# Reading Nanobody Mutations Against an Enterococcus DUF1659 Protein

The target is a DUF1659 domain-containing protein from Enterococcus: MIQKLSTKLQVQLSVPGVEKLKKITFSNVVDNPEEAEIIKLGEIMTELDQDDTLLDGVIITSQSRVTKN

The starting binder is a nanobody: EVQLVESGGGVVQPGGSLRLSCAASGFTFSIYIMYWYRQAAGIERELIAAIFNDGGAKYVDSVKGRFTISRDNSENTMYLQMNSLRAEDTGLYYCARGSYYSSSGRRHLSYPQSWGQGTLVTVSS

Backbone model:
Amino acid sequence: MIQKLSTKLQVQLSVPGVEKLKKITFSNVVDNPEEAEIIKLGEIMTELDQDDTLLDGVIITSQSRVTKN
Amino acid sequence: EVQLVESGGGVVQPGGSLRLSCAASGFTFSIYIMYWYRQAAGIERELIAAIFNDGGAKYVDSVKGRFTISRDNSENTMYLQMNSLRAEDTGLYYCARGSYYSSSGRRHLSYPQSWGQGTLVTVSS
Repeated sequence: MIQKLSTKLQVQLSVPGVEKLKKITFSNVVDNPEEAEIIKLGEIMTELDQDDTLLDGVIITSQSRVTKN
Repeated sequence: EVQLVESGGGVVQPGGSLRLSCAASGFTFSIYIMYWYRQAAGIERELIAAIFNDGGAKYVDSVKGRFTISRDNSENTMYLQMNSLRAEDTGLYYCARGSYYSSSGRRHLSYPQSWGQGTLVTVSS
């Protein structure tokens, strides 16, 4: 049996000429969030950052637990 | 029924100030991220500021240092204090709601899809 425990989103933003990505984390997200909603969130966070900022992507991190039952 | 009603717009001179209000009803205001958008004639609506559930704020570069977003969860109202207004700030200002925590404690992703009527801000010499 697989039980989903948690889902986290990390919005990654880039600035031309800057190697390190900026990261914004959203914890305790519902299971299996829709891709369109994830991208819209990322776009909003990009617009709220510096003018040259671009949405690089969003990392989805999920934890699940497997048991014998 | 979900309603967002903007108010506080008007005509001001460059360098002037206005305070906008967004009165919310029909939903649990305190659990939502809230946004301000604006729209000049002939242009798409642009995001200008966000306020998170915990009161944290973010702004686009064009308004940073001049605009302050705030919320009063006890009054179900969000505000936008606009200082040092410029001609390019002229437009129709809208509030919108975003992502929220449900009663289960999970964050539901959401983006602006419903808009109020807006409140007009005119900055003219």

The site combines the target's helical face, including E37, I44 and L48, with a strand and loop running from F26 to D31. The nanobody's CDR3 lies along that loop and reaches the helix, where CDR1, CDR2 and the framework also make contact.

Numbering is sequential along each chain, and residues belong to the binder unless marked as the target's. All structures are predicted, and every outcome is computed from them rather than measured.

## Y35L

Can leucine replace this CDR1 tyrosine? The mutant ranks far worse than the start. Y35 rests against target I44, and with leucine no reliable pose emerges, suggesting that the ring's reach matters.

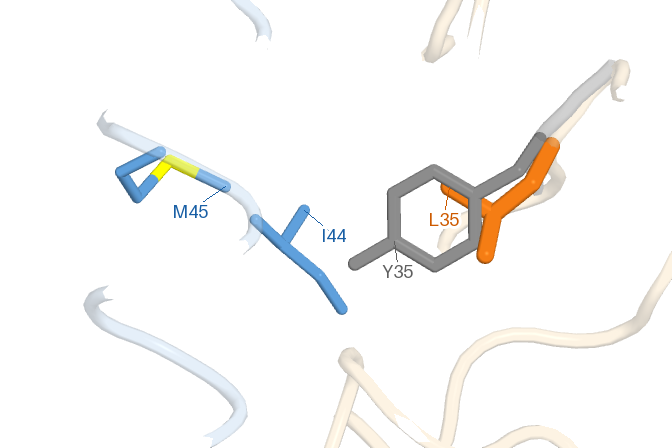
Y35L is overlaid on the earlier pose near target I44 and M45, with the old side chain gray, the new orange and target residues blue. Dashes in these pictures mark polar contacts in a single prediction; the description keeps to bonds found in a majority of the models.

## Y59T and G105T

What do threonines in CDR2 and CDR3 do? They are expected to hurt greatly. Y59 only grazes target L48, and G105 target N28, so contacts do not explain why the pose becomes uncertain.

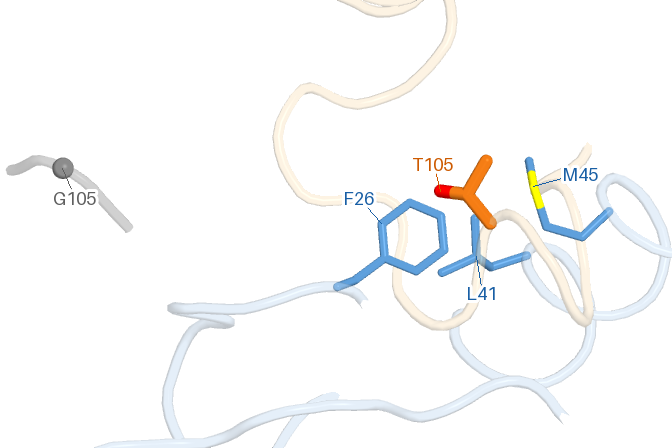
G105T is overlaid on the earlier pose near target F26, L41 and M45.

## I33W and K58R

How about tryptophan in CDR1 and arginine in CDR2? This pair ranks far better and becomes the running best. I33 has no steady partner, whereas W33 reaches the target's hydrophobic F26 and L41. R58 keeps lysine's contact with target L48, though it nears the like-charged target K22, and F52 leaves target M45. Either mutation could supply the gain.

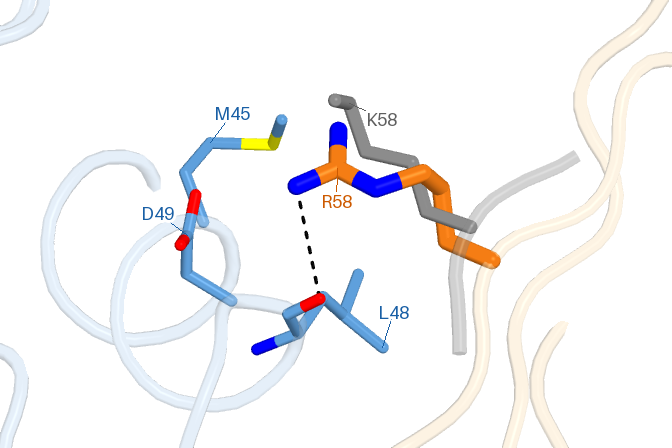
K58R appears beside target M45, L48 and D49.

## R58Y and R106M

What if arginines in CDR2 and CDR3 become uncharged? The mutant underperforms badly in silico and cannot be placed with confidence. R58 had touched target L48, while R106 met target V30 and formed a salt bridge with target D31. Their contributions cannot be separated here.

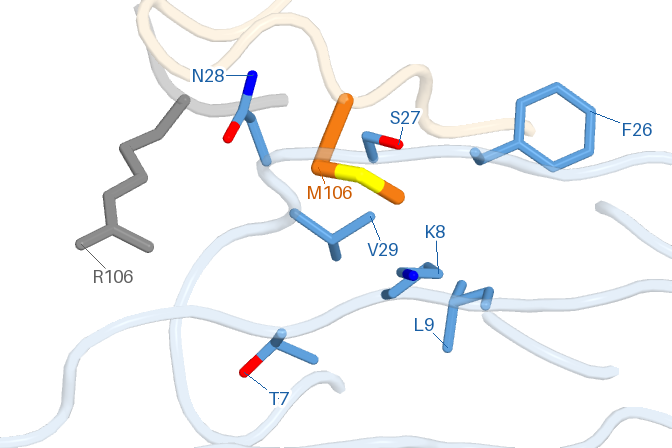
R106M is overlaid on the earlier pose near target F26, N28 and V29.

## H108L and L109R

How do these neighboring CDR3 mutations fare? They rank far worse, with no dependable pose. H108 had leaned on target V30, and L109 had nestled among target L9, V29, E37 and I38. That mostly hydrophobic pocket probably resists burying a charge.

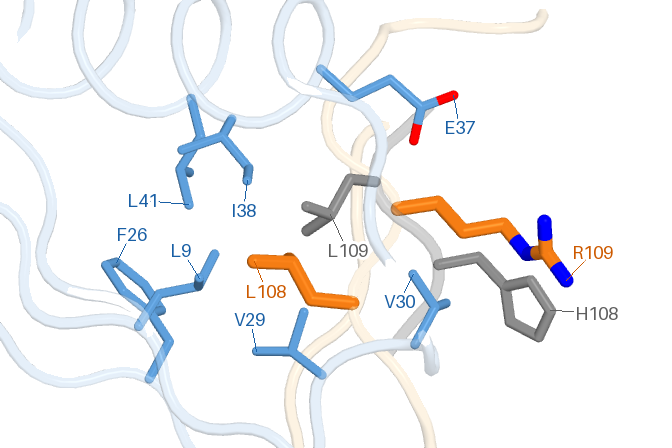
H108L and L109R appear with target L9, V29, V30, E37 and I38.

## I31N and S102D

What about asparagine in CDR1 and aspartate in CDR3? Together they are expected to help, and both join the running best. Position 31 has no steady contact before or after, and D102 merely brushes target V30 where serine had no stable partner. The contacts leave the gain unexplained.

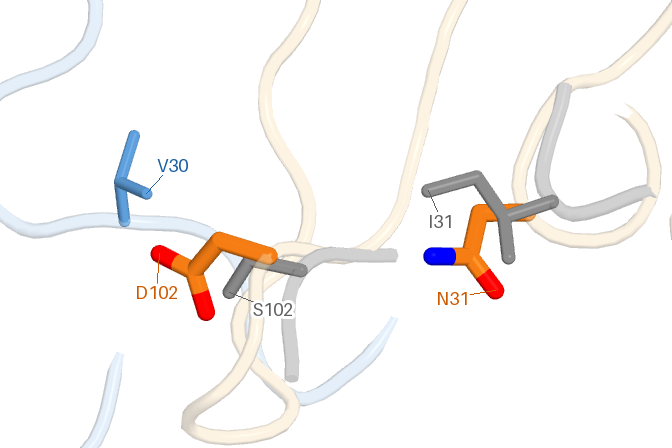
I31N and S102D are shown with target V30.

## G105N

Does giving this CDR3 glycine a side chain matter? With asparagine the ranking hardly moves, so glycine stays. Both only skim target N28.

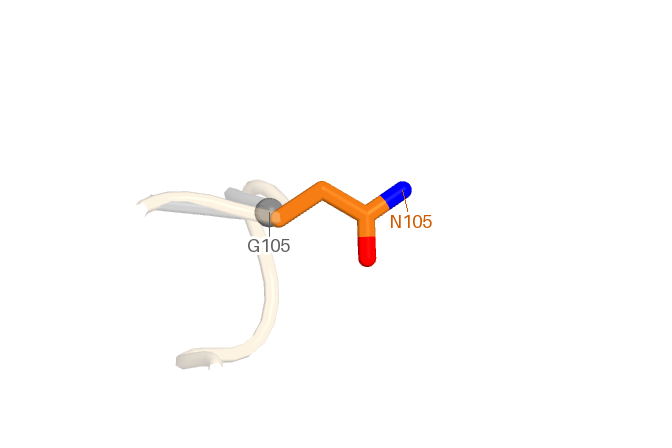
G105N is shown with no target residue close enough to draw.

## W33I and R106P

What follows from restoring isoleucine in CDR1 and putting proline in CDR3? The mutant ranks far worse, and its placement is uncertain. W33 had covered target F26 and L41, while R106 bonded to target D31 and the backbone of target L5. Proline cannot replace those bonds and may distort the loop, although W33I could contribute.

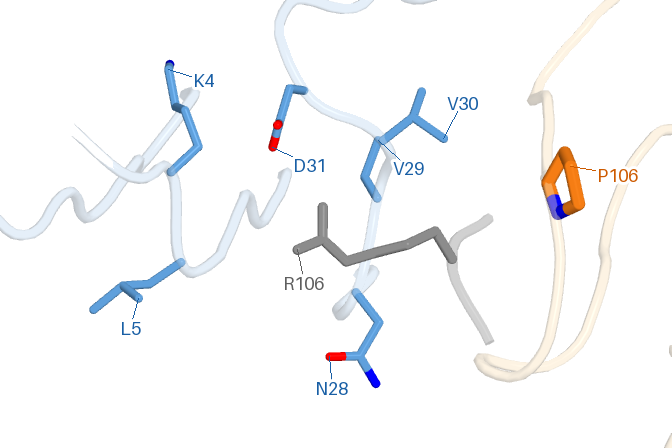
R106P is overlaid on the earlier pose near target L5, V30 and D31.

## W33L and Y111E

Can leucine and glutamate replace rings in CDR1 and CDR3? The result is about level, and the running best stands. L33 gives up target F26 and L41 and just grazes target M45, while E111 keeps target K40 but loses target E37. F52 and R107 pick up target F26, perhaps compensating.

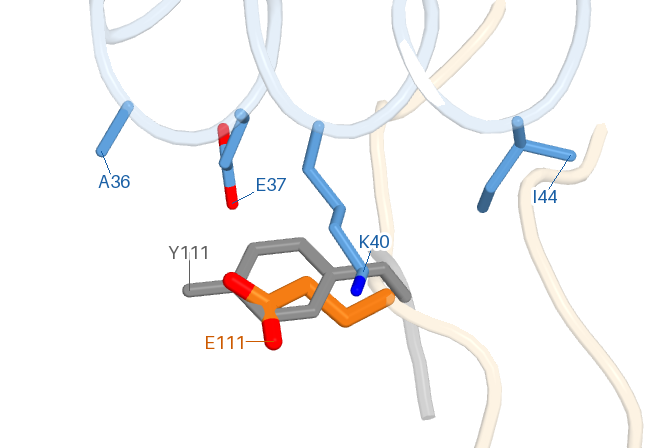
Y111E appears beside target E37, K40 and I44.

## L109K

How does lysine alone do at this CDR3 position? It is expected to hurt severely. Leucine's fit among target L9, V29, E37 and I38 gives way to an unresolved pose, supporting the inference that this pocket needs a nonpolar occupant.

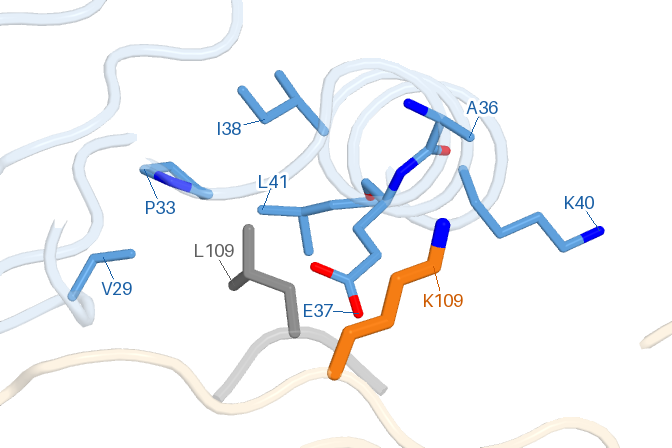
L109K is overlaid on the earlier pose near target V29, E37 and I38.

## G105E and L109N

What if CDR3 takes glutamate and asparagine? The mutant ranks far worse, without a trustworthy pose. Asparagine is near leucine's size but polar, so it probably suits target V29 and I38 poorly. G105E, beside target N28, may share the blame.

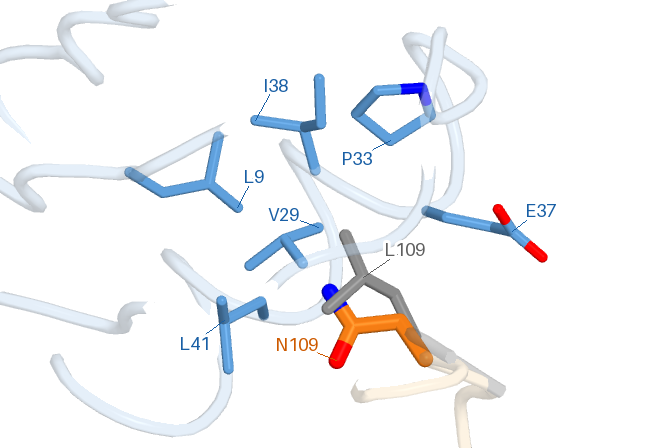
L109N is overlaid on the earlier pose near target L9, V29 and I38.

## W33L

What does this CDR1 mutation do alone? It ranks about the same, and tryptophan is retained. Leucine loses target F26 and L41, but F52 and R107 move onto target F26, and R58 onto target I24. Neighbors apparently can cover for the missing ring.

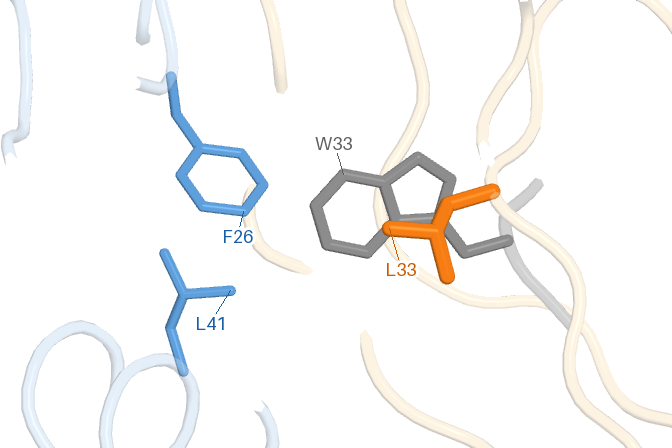
W33L appears beside target F26 and L41.

## H108P and Y111A

Where do proline and alanine in CDR3 leave the design? It underperforms by a wide margin in silico. P108 still meets target V30, but A111 loses target K40 and scarcely reaches target E37, although P112 gains target I44. Lost packing or a constrained backbone could be responsible.

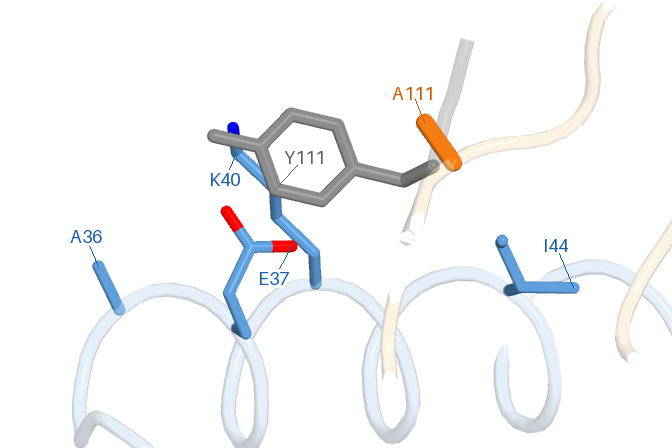
Y111A appears beside target E37, K40 and I44.

## D102M and G105Y

What does added bulk in CDR3 bring? These mutations are expected to hurt greatly, and no convincing pose results. D102 and G105 had only brushed target V30 and N28, respectively, so lost contacts explain little. The loop's shape may change.

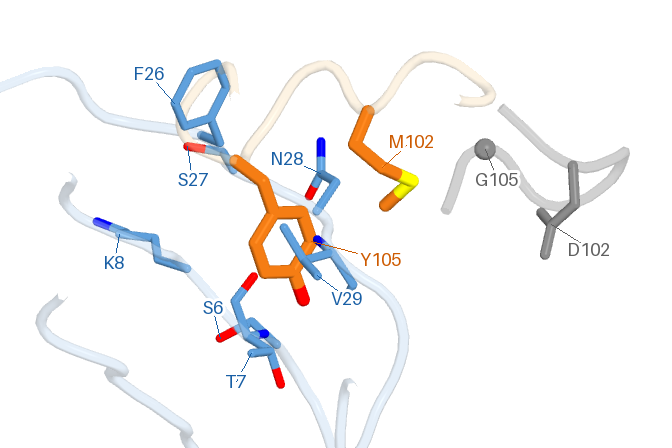
D102M and G105Y are overlaid on the earlier pose near target F26, S27 and N28.

## R107L

How does leucine compare with this CDR3 arginine? It outperforms arginine in silico and enters the running best. Backbone hydrogen bonds to target N28 and V30 persist, and leucine adds packing against target F26 and V29, a plausible hydrophobic match. Elsewhere, Y111 gains hydrogen bonds to the backbone of target E37 and L41, and F52 regains target M45, while L109 loses target L9 and V29.

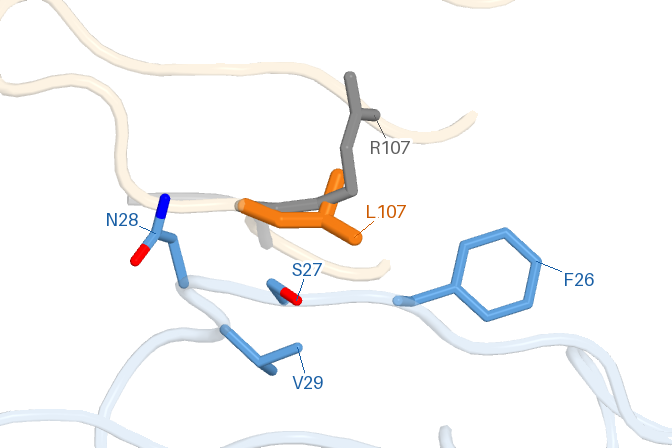
R107L appears beside target F26, N28 and V29.

## G105S

What about serine at this CDR3 position? The ranking is essentially unchanged, and glycine remains. Either residue makes only glancing contact with target N28.

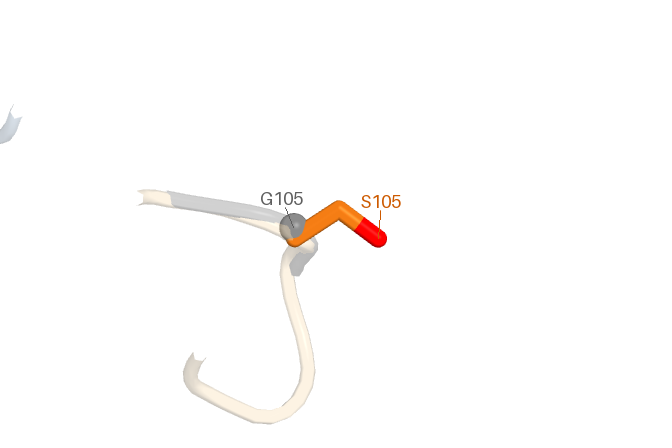
G105S is shown with no target residue near enough to draw.

## R106Q

Can glutamine stand in for this CDR3 arginine? The mutant roughly ties the running best, which keeps arginine. Q106 lies against target V30, giving up target N28, the hydrogen bond to target L5 and the salt bridge to target D31. That bridge therefore seems dispensable.

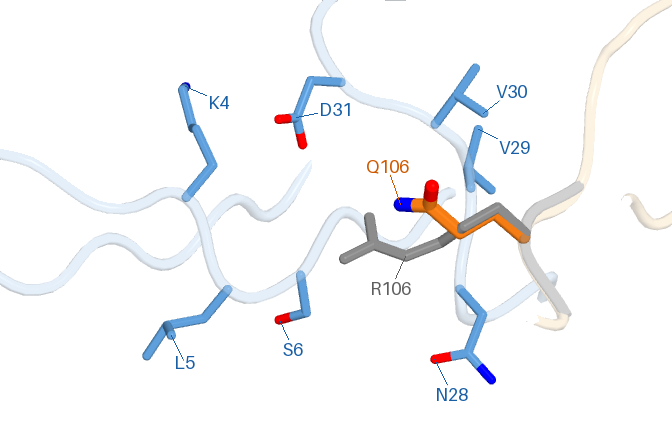
R106Q appears beside target L5, N28, V30 and D31.

## L107R and Y111F

What if CDR3 regains arginine and sheds a hydroxyl? The mutant ranks worse. R107 keeps its backbone bonds but loses target F26 and V29. F111 preserves the ring's packing but cannot hydrogen-bond to target E37 and L41. Reversing R107L may alone account for the drop.

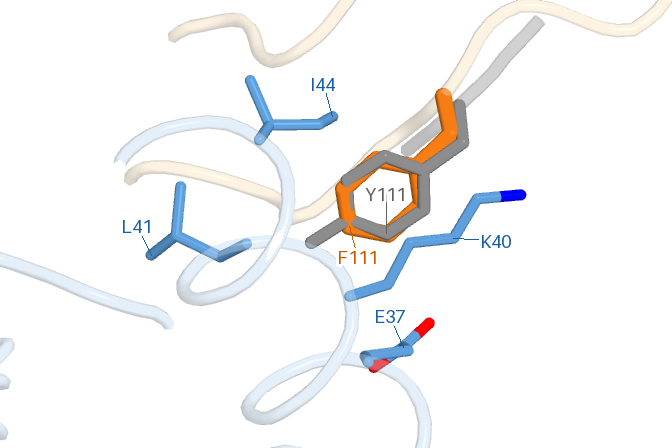
Y111F appears beside target E37, K40, L41 and I44.

## The design and its interface

The best design overall carries I31N, I33W, K58R, S102D and R107L: EVQLVESGGGVVQPGGSLRLSCAASGFTFSNYWMYWYRQAAGIERELIAAIFNDGGARYVDSVKGRFTISRDNSENTMYLQMNSLRAEDTGLYYCARGSYYDSSGRLHLSYPQSWGQGTLVTVSS

It ranks far better than the start, with a confidently predicted interface.

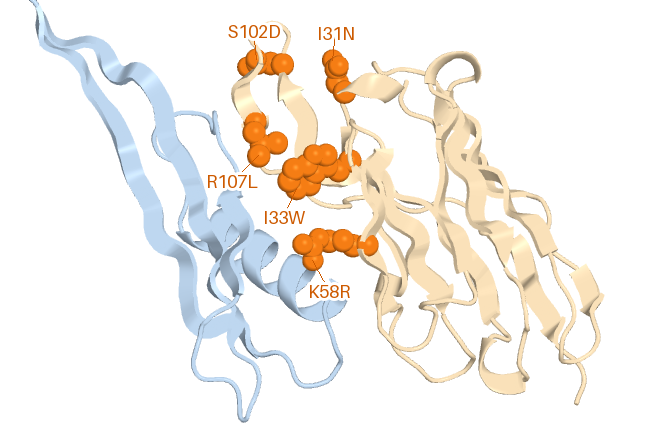
The whole complex shows the target in pale blue, the binder in pale orange and mutated side chains as orange spheres.

The predictions favor hydrophobic cover for the target's helical face: Y35 on target I44, F52 on target M45, and L47 and A50 on target L48. Tryptophan at 33 spans target F26 and L41, though leucine ranks similarly. Nearby, R58 forms a salt bridge with target D49, and D61 bonds to the backbone of target D51.

In CDR3, they favor leucine at 107, backbone-paired with target N28 and V30, and leucine at 109 against target E37 and I38. Tyrosine at 111 offers packing and hydrogen bonds, although glutamate is tolerated alongside W33L. Position 106 accepts arginine or glutamine, and 105 accepts glycine, serine or asparagine.

The clearest things to avoid are leucine at 35 and a positive charge at 109. Asparagine at 109, prolines at 106 or 108, alanine at 111, and threonine, glutamate or tyrosine at 105 also look risky, though each appears only alongside another mutation.